# Fitting an antibody to a charged patch on a YCII-related protein

The surface this antibody covers is rich in charge. A helix carrying both acidic and basic side chains runs through it, joined by the loop that leads into that helix, a nearby loop arginine and an acidic stretch of strand. The target is a YCII-related domain-containing protein from Gammaproteobacteria, and the binder is an antibody Fv with heavy (VH) and light (VL) variable domains. All structures and binding effects here are computed predictions, not measurements.

Target sequence: MKQYAVVAYDYTDAEAIDRRIAHREAHLEGLRQLARQGHFLSGGAILNEEGKMIGSNAHFLFADRQALDAWLATEPYMTGRVWEDVNIREVRLFDPHG

Starting Fv: VH: QVQLVQSGAEVKKPGASVKVSCKASGYTFTEAFIHWVRQAPGQGLEWMGRILPLNGNTKYAPRLQDRVTMTRDTSTSTVYMELSSLRSEDTAVYYCARQKVPELSIDYWGQGTTVTVSS VL: DVVMTQSPLSLPVTLGQPASISCKSSQSLLLSKGNSVLNWFQQRPGQSPRRLIYEASNRASGVPDRFSGSGSGTDFTLKISRVEAEDVGVYYCMQQKSYPATFGQGTRLEIK

A model of the two together, with the target as the first chain:
Amino acid sequence: MKQYAVVAYDYTDAEAIDRRIAHREAHLEGLRQLARQGHFLSGGAILNEEGKMIGSNAHFLFADRQALDAWLATEPYMTGRVWEDVNIREVRLFDPHG
Amino acid sequence: QVQLVQSGAEVKKPGASVKVSCKASGYTFTEAFIHWVRQAPGQGLEWMGRILPLNGNTKYAPRLQDRVTMTRDTSTSTVYMELSSLRSEDTAVYYCARQKVPELSIDYWGQGTTVTVSS
Amino acid sequence: DVVMTQSPLSLPVTLGQPASISCKSSQSLLLSKGNSVLNWFQQRPGQSPRRLIYEASNRASGVPDRFSGSGSGTDFTLKISRVEAEDVGVYYCMQQKSYPATFGQGTRLEIK
Repeated sequence: MKQYAVVAYDYTDAEAIDRRIAHREAHLEGLRQLARQGHFLSGGAILNEEGKMIGSNAHFLFADRQALDAWLATEPYMTGRVWEDVNIREVRLFDPHG
Repeated sequence: QVQLVQSGAEVKKPGASVKVSCKASGYTFTEAFIHWVRQAPGQGLEWMGRILPLNGNTKYAPRLQDRVTMTRDTSTSTVYMELSSLRSEDTAVYYCARQKVPELSIDYWGQGTTVTVSS
Repeated sequence: DVVMTQSPLSLPVTLGQPASISCKSSQSLLLSKGNSVLNWFQQRPGQSPRRLIYEASNRASGVPDRFSGSGSGTDFTLKISRVEAEDVGVYYCMQQKSYPATFGQGTRLEIK
């Protein structure tokens, strides 16, 4: 199993925030399911200076990049055109609590 | 068979308000924006604003934001546009138009509602 | 506000000949993936507008292939390869990158 960081920024058109809001519940439910399966480790929204959501950052556990990409293809923020610029890196996360 | 069916023509005096309805069918009402666009006689198109029926969130053109209100009724799949403090320059055809939430474009337009403001 | 400028405003064309309409925006309509939030609509006499082209270059379903869109950022073009009688009407470009969404002034296409 490999750890991945996903850093995504939203579309910047005037309707982007409404698309994020519209797909939010499906996105969160998908992440809860991944968490129950041990695939979602942590994450949250990226905020601008006004506290508005402009992206997401998250950490995942998958067998390989192909498995992550297969999940991403069904992700509501991908299919709903919420995430525009998605950056994925394999990482090694530090656990400060053991 | 997407349909956007708008309410009938209106004649109003200056200072009154008008409320135009737009009934949607042939798709899931909450999965698309509804925009309002108007066209004065012999003129081009002016965007007035839009509503997302899923949650009622609105964005209005700044020139109209003090006079325009958009609402929806999800039980009847209907959007309303109300324009208050009418002036003669508000005489126009008012269109509702759909845009599916994942898309970046209006894809379907209602038939238009003529609003005439005259003293 | 993003100003959309169309040219020409009046376009007389001979049947069967090509037509070209320019649309320029005062600000870039470009997204990070390289597409532009620029759409084209046709309004035939007495009718509501209908979508022709979305995101600068994608032909909408049911639109004849003689219509094409091109351009990126600030400069856009709608082309009709061979004008037909049914193409008479007014053509509008529209940007939805920034609110308020704005339209060009319209280009009236007529058969001479």

Residues are numbered sequentially along each chain, not by an antibody scheme. Binder positions are marked VH or VL. Each variant is compared with the parent sequence, meaning the best design up to that point.

## 1. VL E55→D

VL E55→D, in CDR-L2, is predicted to impair binding. The glutamate forms a salt bridge with target R81, while the aspartate cannot be placed reliably. Aspartate keeps the charge but is one carbon shorter, so reach may be the problem.

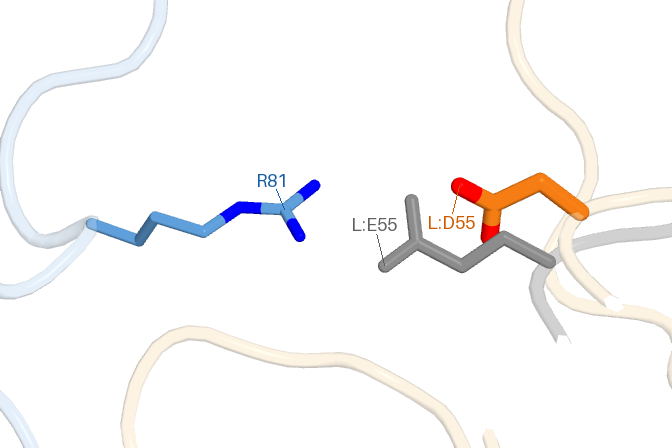
VL E55→D beside target R81, with the old side chain in gray, the new one in orange and the target in blue. In every panel, a dashed line is a polar contact in that particular model; only those that persist from model to model count as bonds in the text.

## 2. VL K97→M

VL K97→M, in CDR-L3, ranks higher and becomes the parent sequence. Both residues make a backbone-to-backbone hydrogen bond with target A14, but methionine also rests against target T12 and D13. A flexible, uncharged side chain may settle more readily along this loop.

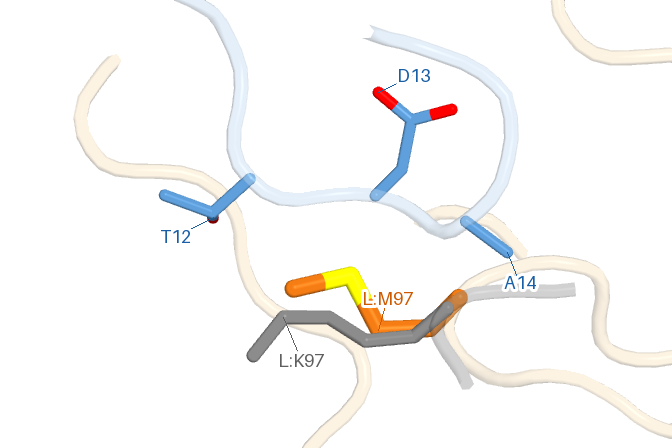
VL K97→M with target T12, D13 and A14.

## 3. VL Q96→V

Next door, VL Q96→V ranks lower. Glutamine hydrogen-bonds to target E15, and the model gives no dependable placement for valine. A short, nonpolar side chain has no donor to offer a carboxylate, which is the likely cost.

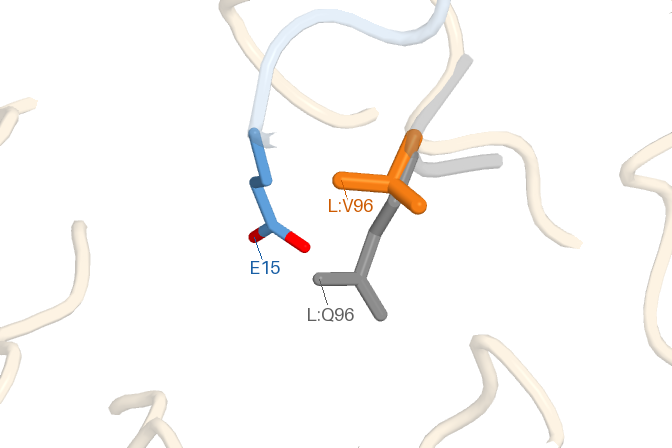
VL Q96→V near target E15.

## 4. VH E103→N

VH E103→N, in CDR-H3, leaves the ranking about the same and is not kept. The glutamate only grazes target E15, and asparagine finds no consistent partner. Elsewhere, VL K33 gains contact with target D85. The negative charge at VH 103 appears dispensable.

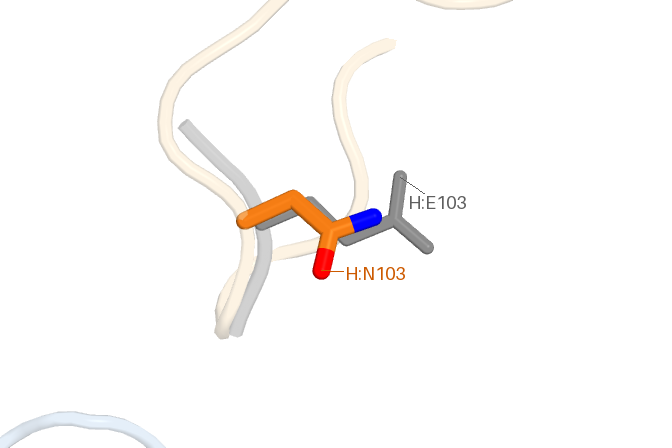
VH E103→N, with no target residue close enough to draw.

## 5. VH F33→Y

In CDR-H1, VH F33→Y is predicted to impair binding. Phenylalanine lies against E15 and D18 on the target helix, whereas tyrosine's position is uncertain. The added hydroxyl may be hard to accommodate, though no modelled contact confirms this.

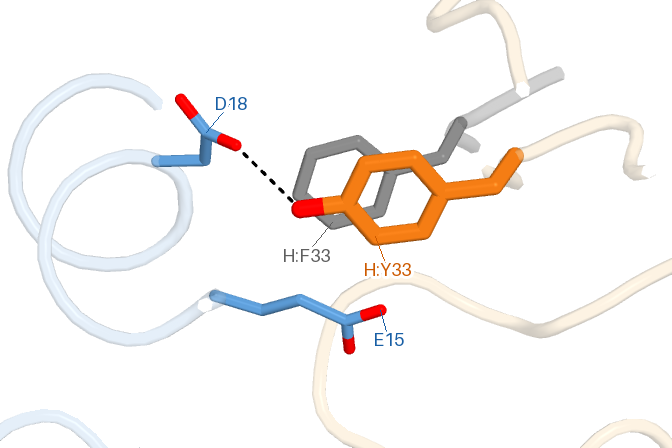
VH F33→Y with target E15 and D18.

## 6. VH V101→I

VH V101→I, in CDR-H3, ranks far higher and joins the parent sequence. Valine and isoleucine both sit against target R19, and neighboring VH P102 now also touches target R81. The extra carbon may fit better along the arginine's hydrocarbon stem or nudge the loop into place, but these modest changes do not fully explain so large a gain.

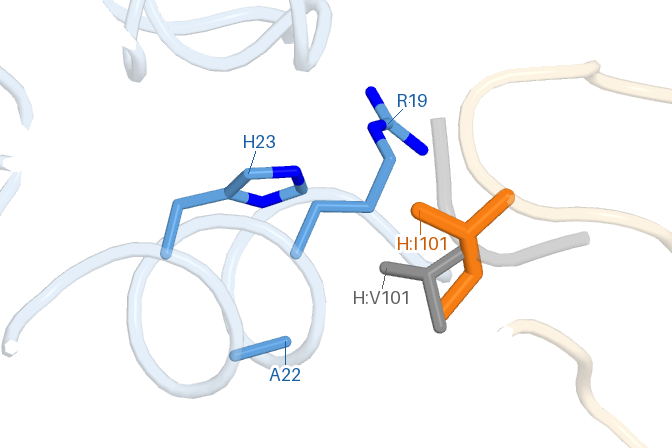
VH V101→I with target R19, A22 and H23.

## 7. VL M97→K

The reversion VL M97→K ranks about level with the parent sequence, so methionine stays. Lysine retains the backbone bond to target A14 and gives up the packing against target T12 and D13, while VL L31 picks up contact with D13. That may compensate, and methionine's earlier advantage seems to depend on the surrounding sequence.

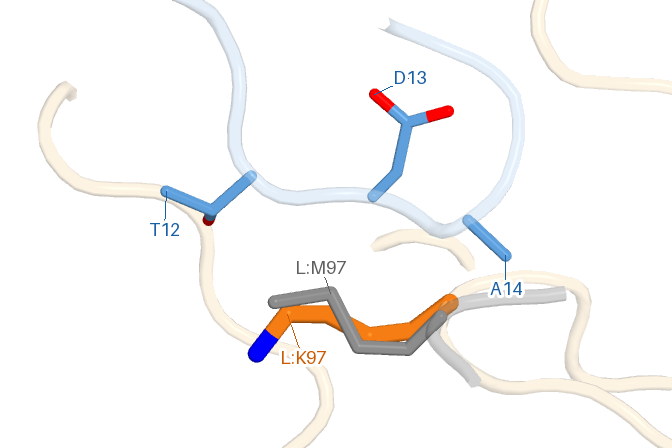
VL M97→K alongside target T12, D13 and A14.

## 8. VL K33→Y

With VL K33→Y in CDR-L1, the design ranks far lower. Lysine lies against target E84 and makes a backbone hydrogen bond to it, while tyrosine has no well-defined placement. A flexible, positive side chain probably suits this acidic strand much better than a bulky, neutral ring.

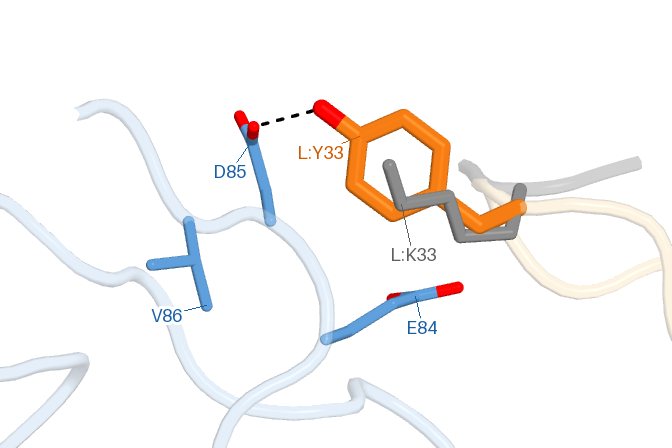
VL K33→Y with target E84, D85 and V86.

## 9. VH L104→P

VH L104→P, in CDR-H3, is predicted to impair binding severely. Leucine presses against target R81, but proline only brushes R81 and E15, and VL Y99 loses its hydrogen bond to target E15. Proline's constrained backbone may reshape the loop, spreading the damage beyond the lost packing.

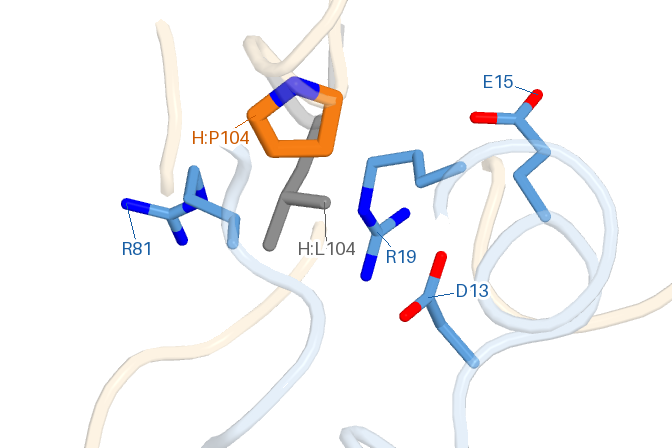
VH L104→P among target D13, E15, R19 and R81.

## 10. VL M97→A

The VL M97→A variant ranks lower. The backbone bond to target A14 survives, but the packing against target T12 and D13 goes. VH Q99 trades its hydrogen bond to target E15 for simple contact, while VH F33 gains contact with target R19 and VH L104 with target Y11.

Lysine lacks the same packing without a penalty, so that loss alone is an incomplete explanation. A long side chain here may help preserve the arrangement around target E15.

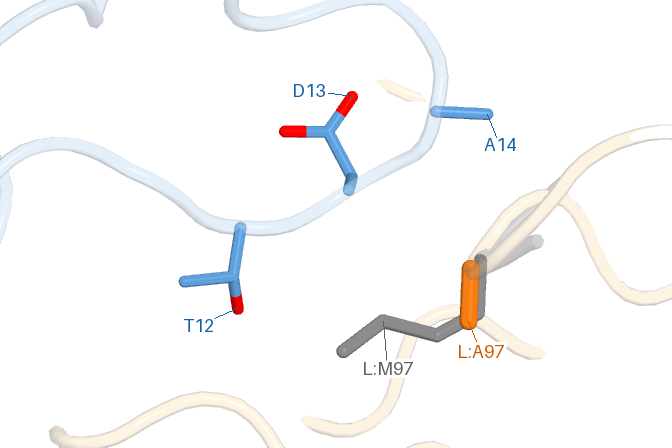
VL M97→A next to target T12, D13 and A14.

## 11. VH F33→N

VH F33→N makes little difference to predicted binding, and phenylalanine stays. The ring's packing against target E15 and D18 gives way to a hydrogen bond with D18. VH L52 also gains contact with target D18, and VH I101 with target A22. The trade seems even. Set beside tyrosine, it suggests that this position tolerates polarity better than extra size.

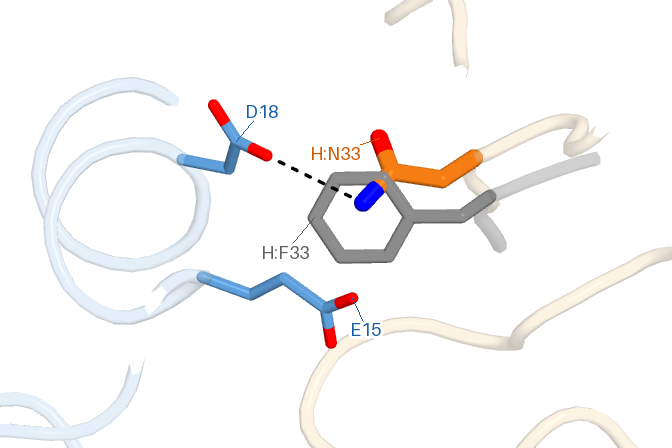
VH F33→N beside target E15 and D18.

## 12. VH E103→W

VH E103→W ranks far lower. In this parent sequence the glutamate makes only glancing contact with target R81, and tryptophan cannot be positioned with confidence. Since asparagine is tolerated here, the large ring is a likelier cause than the lost charge.

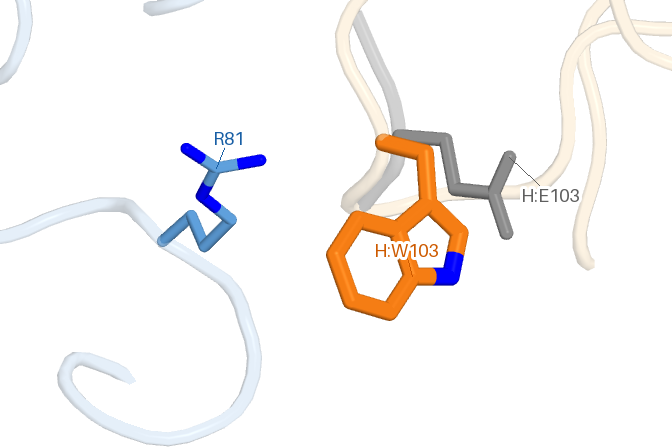
VH E103→W near target R81.

## 13. VH P102→D

VH P102→D, in CDR-H3, is predicted to improve binding and is carried forward. Proline rests against target G80 and R81. Aspartate keeps the G80 contact and adds a hydrogen bond to target H23. Elsewhere, VL L31 gains contact with target T12, and VH I101 loses its packing against target R19. Giving the histidine a polar partner plausibly outweighs the lost contacts, though a freer backbone could also contribute.

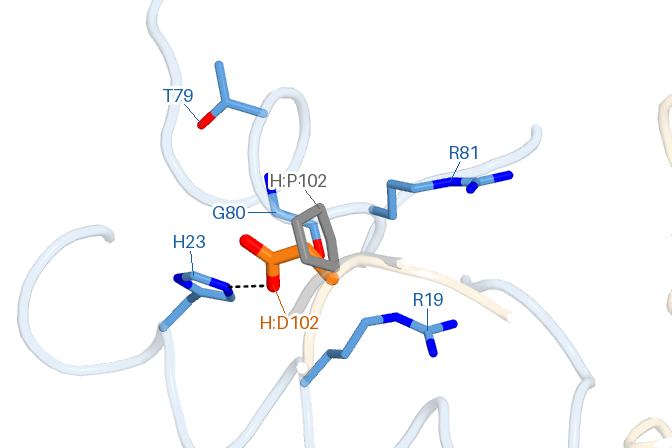
VH P102→D with target R19, H23, T79, G80 and R81.

## 14. VL Y99→F

In CDR-L3, VL Y99→F ranks lower. The ring still lies against target A14 and E15, but without the hydroxyl it cannot hydrogen-bond to E15. VH Q99 and VL Q96 lose their bonds to that glutamate too.

New contacts appear: a salt bridge from VH R50 to target E15, a hydrogen bond from VH N57 to target D18, and packing of VH I101 against target A22. They apparently fail to compensate, suggesting that the hydroxyl helps organize a shared hydrogen-bond network.

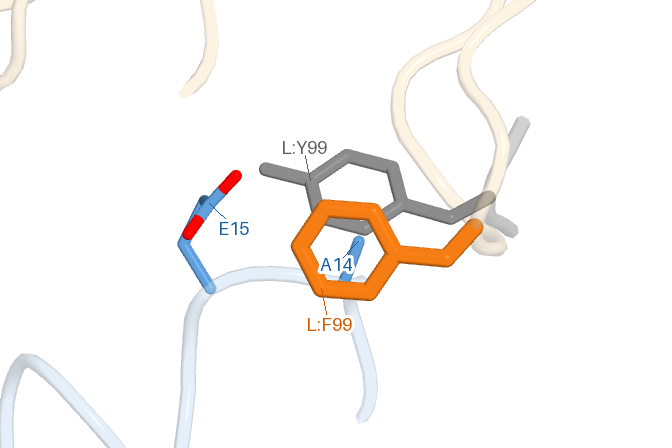
VL Y99→F with target A14 and E15.

## 15. VH H35→T

Predicted binding is essentially unchanged by VH H35→T in CDR-H1, and the substitution is not kept. Histidine just skims target E15, and threonine makes no lasting contact. VH I101 regains its contact with target R19 as VL L31 loses its contact with target T12. The histidine seems to contribute little directly.

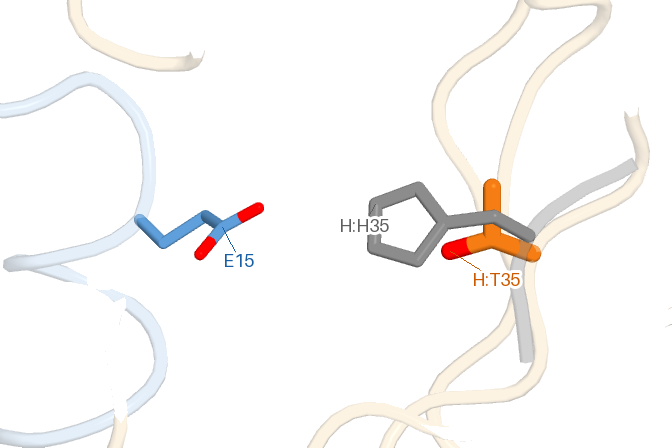
VH H35→T near target E15.

## 16. VH L104→G

VH L104→G is predicted to impair binding. Leucine now nestles against target D13 and R81, whereas glycine scarcely reaches R81. Other residues gain contacts: VH I101 with target R19, VL V37 with target D13, and VH D102 through a backbone hydrogen bond to target R81. With both glycine and proline ranking lower, leucine's nonpolar bulk probably matters in its own right.

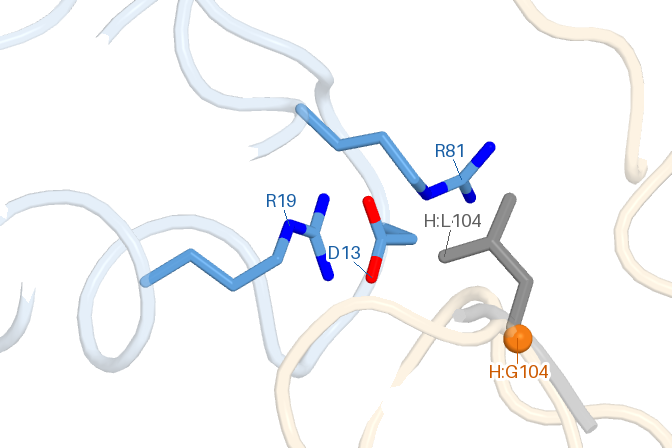
VH L104→G with target D13, R19 and R81.

## What this target wants from a binder

The best design carries VL K97→M + VH V101→I + VH P102→D. It ranks far higher than the starting Fv, and its interface is predicted with moderate confidence.

Final Fv: VH: QVQLVQSGAEVKKPGASVKVSCKASGYTFTEAFIHWVRQAPGQGLEWMGRILPLNGNTKYAPRLQDRVTMTRDTSTSTVYMELSSLRSEDTAVYYCARQKIDELSIDYWGQGTTVTVSS VL: DVVMTQSPLSLPVTLGQPASISCKSSQSLLLSKGNSVLNWFQQRPGQSPRRLIYEASNRASGVPDRFSGSGSGTDFTLKISRVEAEDVGVYYCMQQMSYPATFGQGTRLEIK

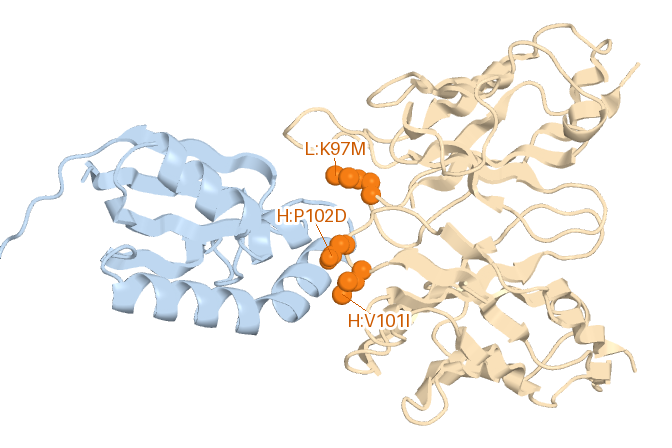
The final complex, with the target in pale blue, the binder in pale orange and the side chains that differ from the start as orange spheres.

The predictions favor well-placed polar partners for the target's charges. Target E15 is best served by hydrogen-bond donors, namely VH Q99, VL Q96 and the hydroxyl of VL Y99. Target R81 pairs with the full-length glutamate at VL E55 and the nonpolar bulk of VH L104. The acidic strand at target E84 and D85 suits the flexible, positive VL K33. VL S32 also hydrogen-bonds to target E84, VH R50 forms a salt bridge with target D18, and VH L52 and VH L54 cover the helix, although no variant tests these positions.

In CDR-H3, the predictions prefer isoleucine to valine at VH 101, even though it has no steady target contact in the final model, and an aspartate at VH 102 that can reach target H23. At VL 97 they favor a long side chain, with methionine and lysine about equal once VH I101 is present. VH 33 accepts either phenylalanine's packing or asparagine's hydrogen bond.

They disfavor shortening the acid that meets target R81, removing donors around target E15, and replacing VH L104 with proline or glycine. Tyrosine at VH 33 or VL 33 and tryptophan at VH 103 are also best avoided: even a position with little target contact may have no room for a large ring.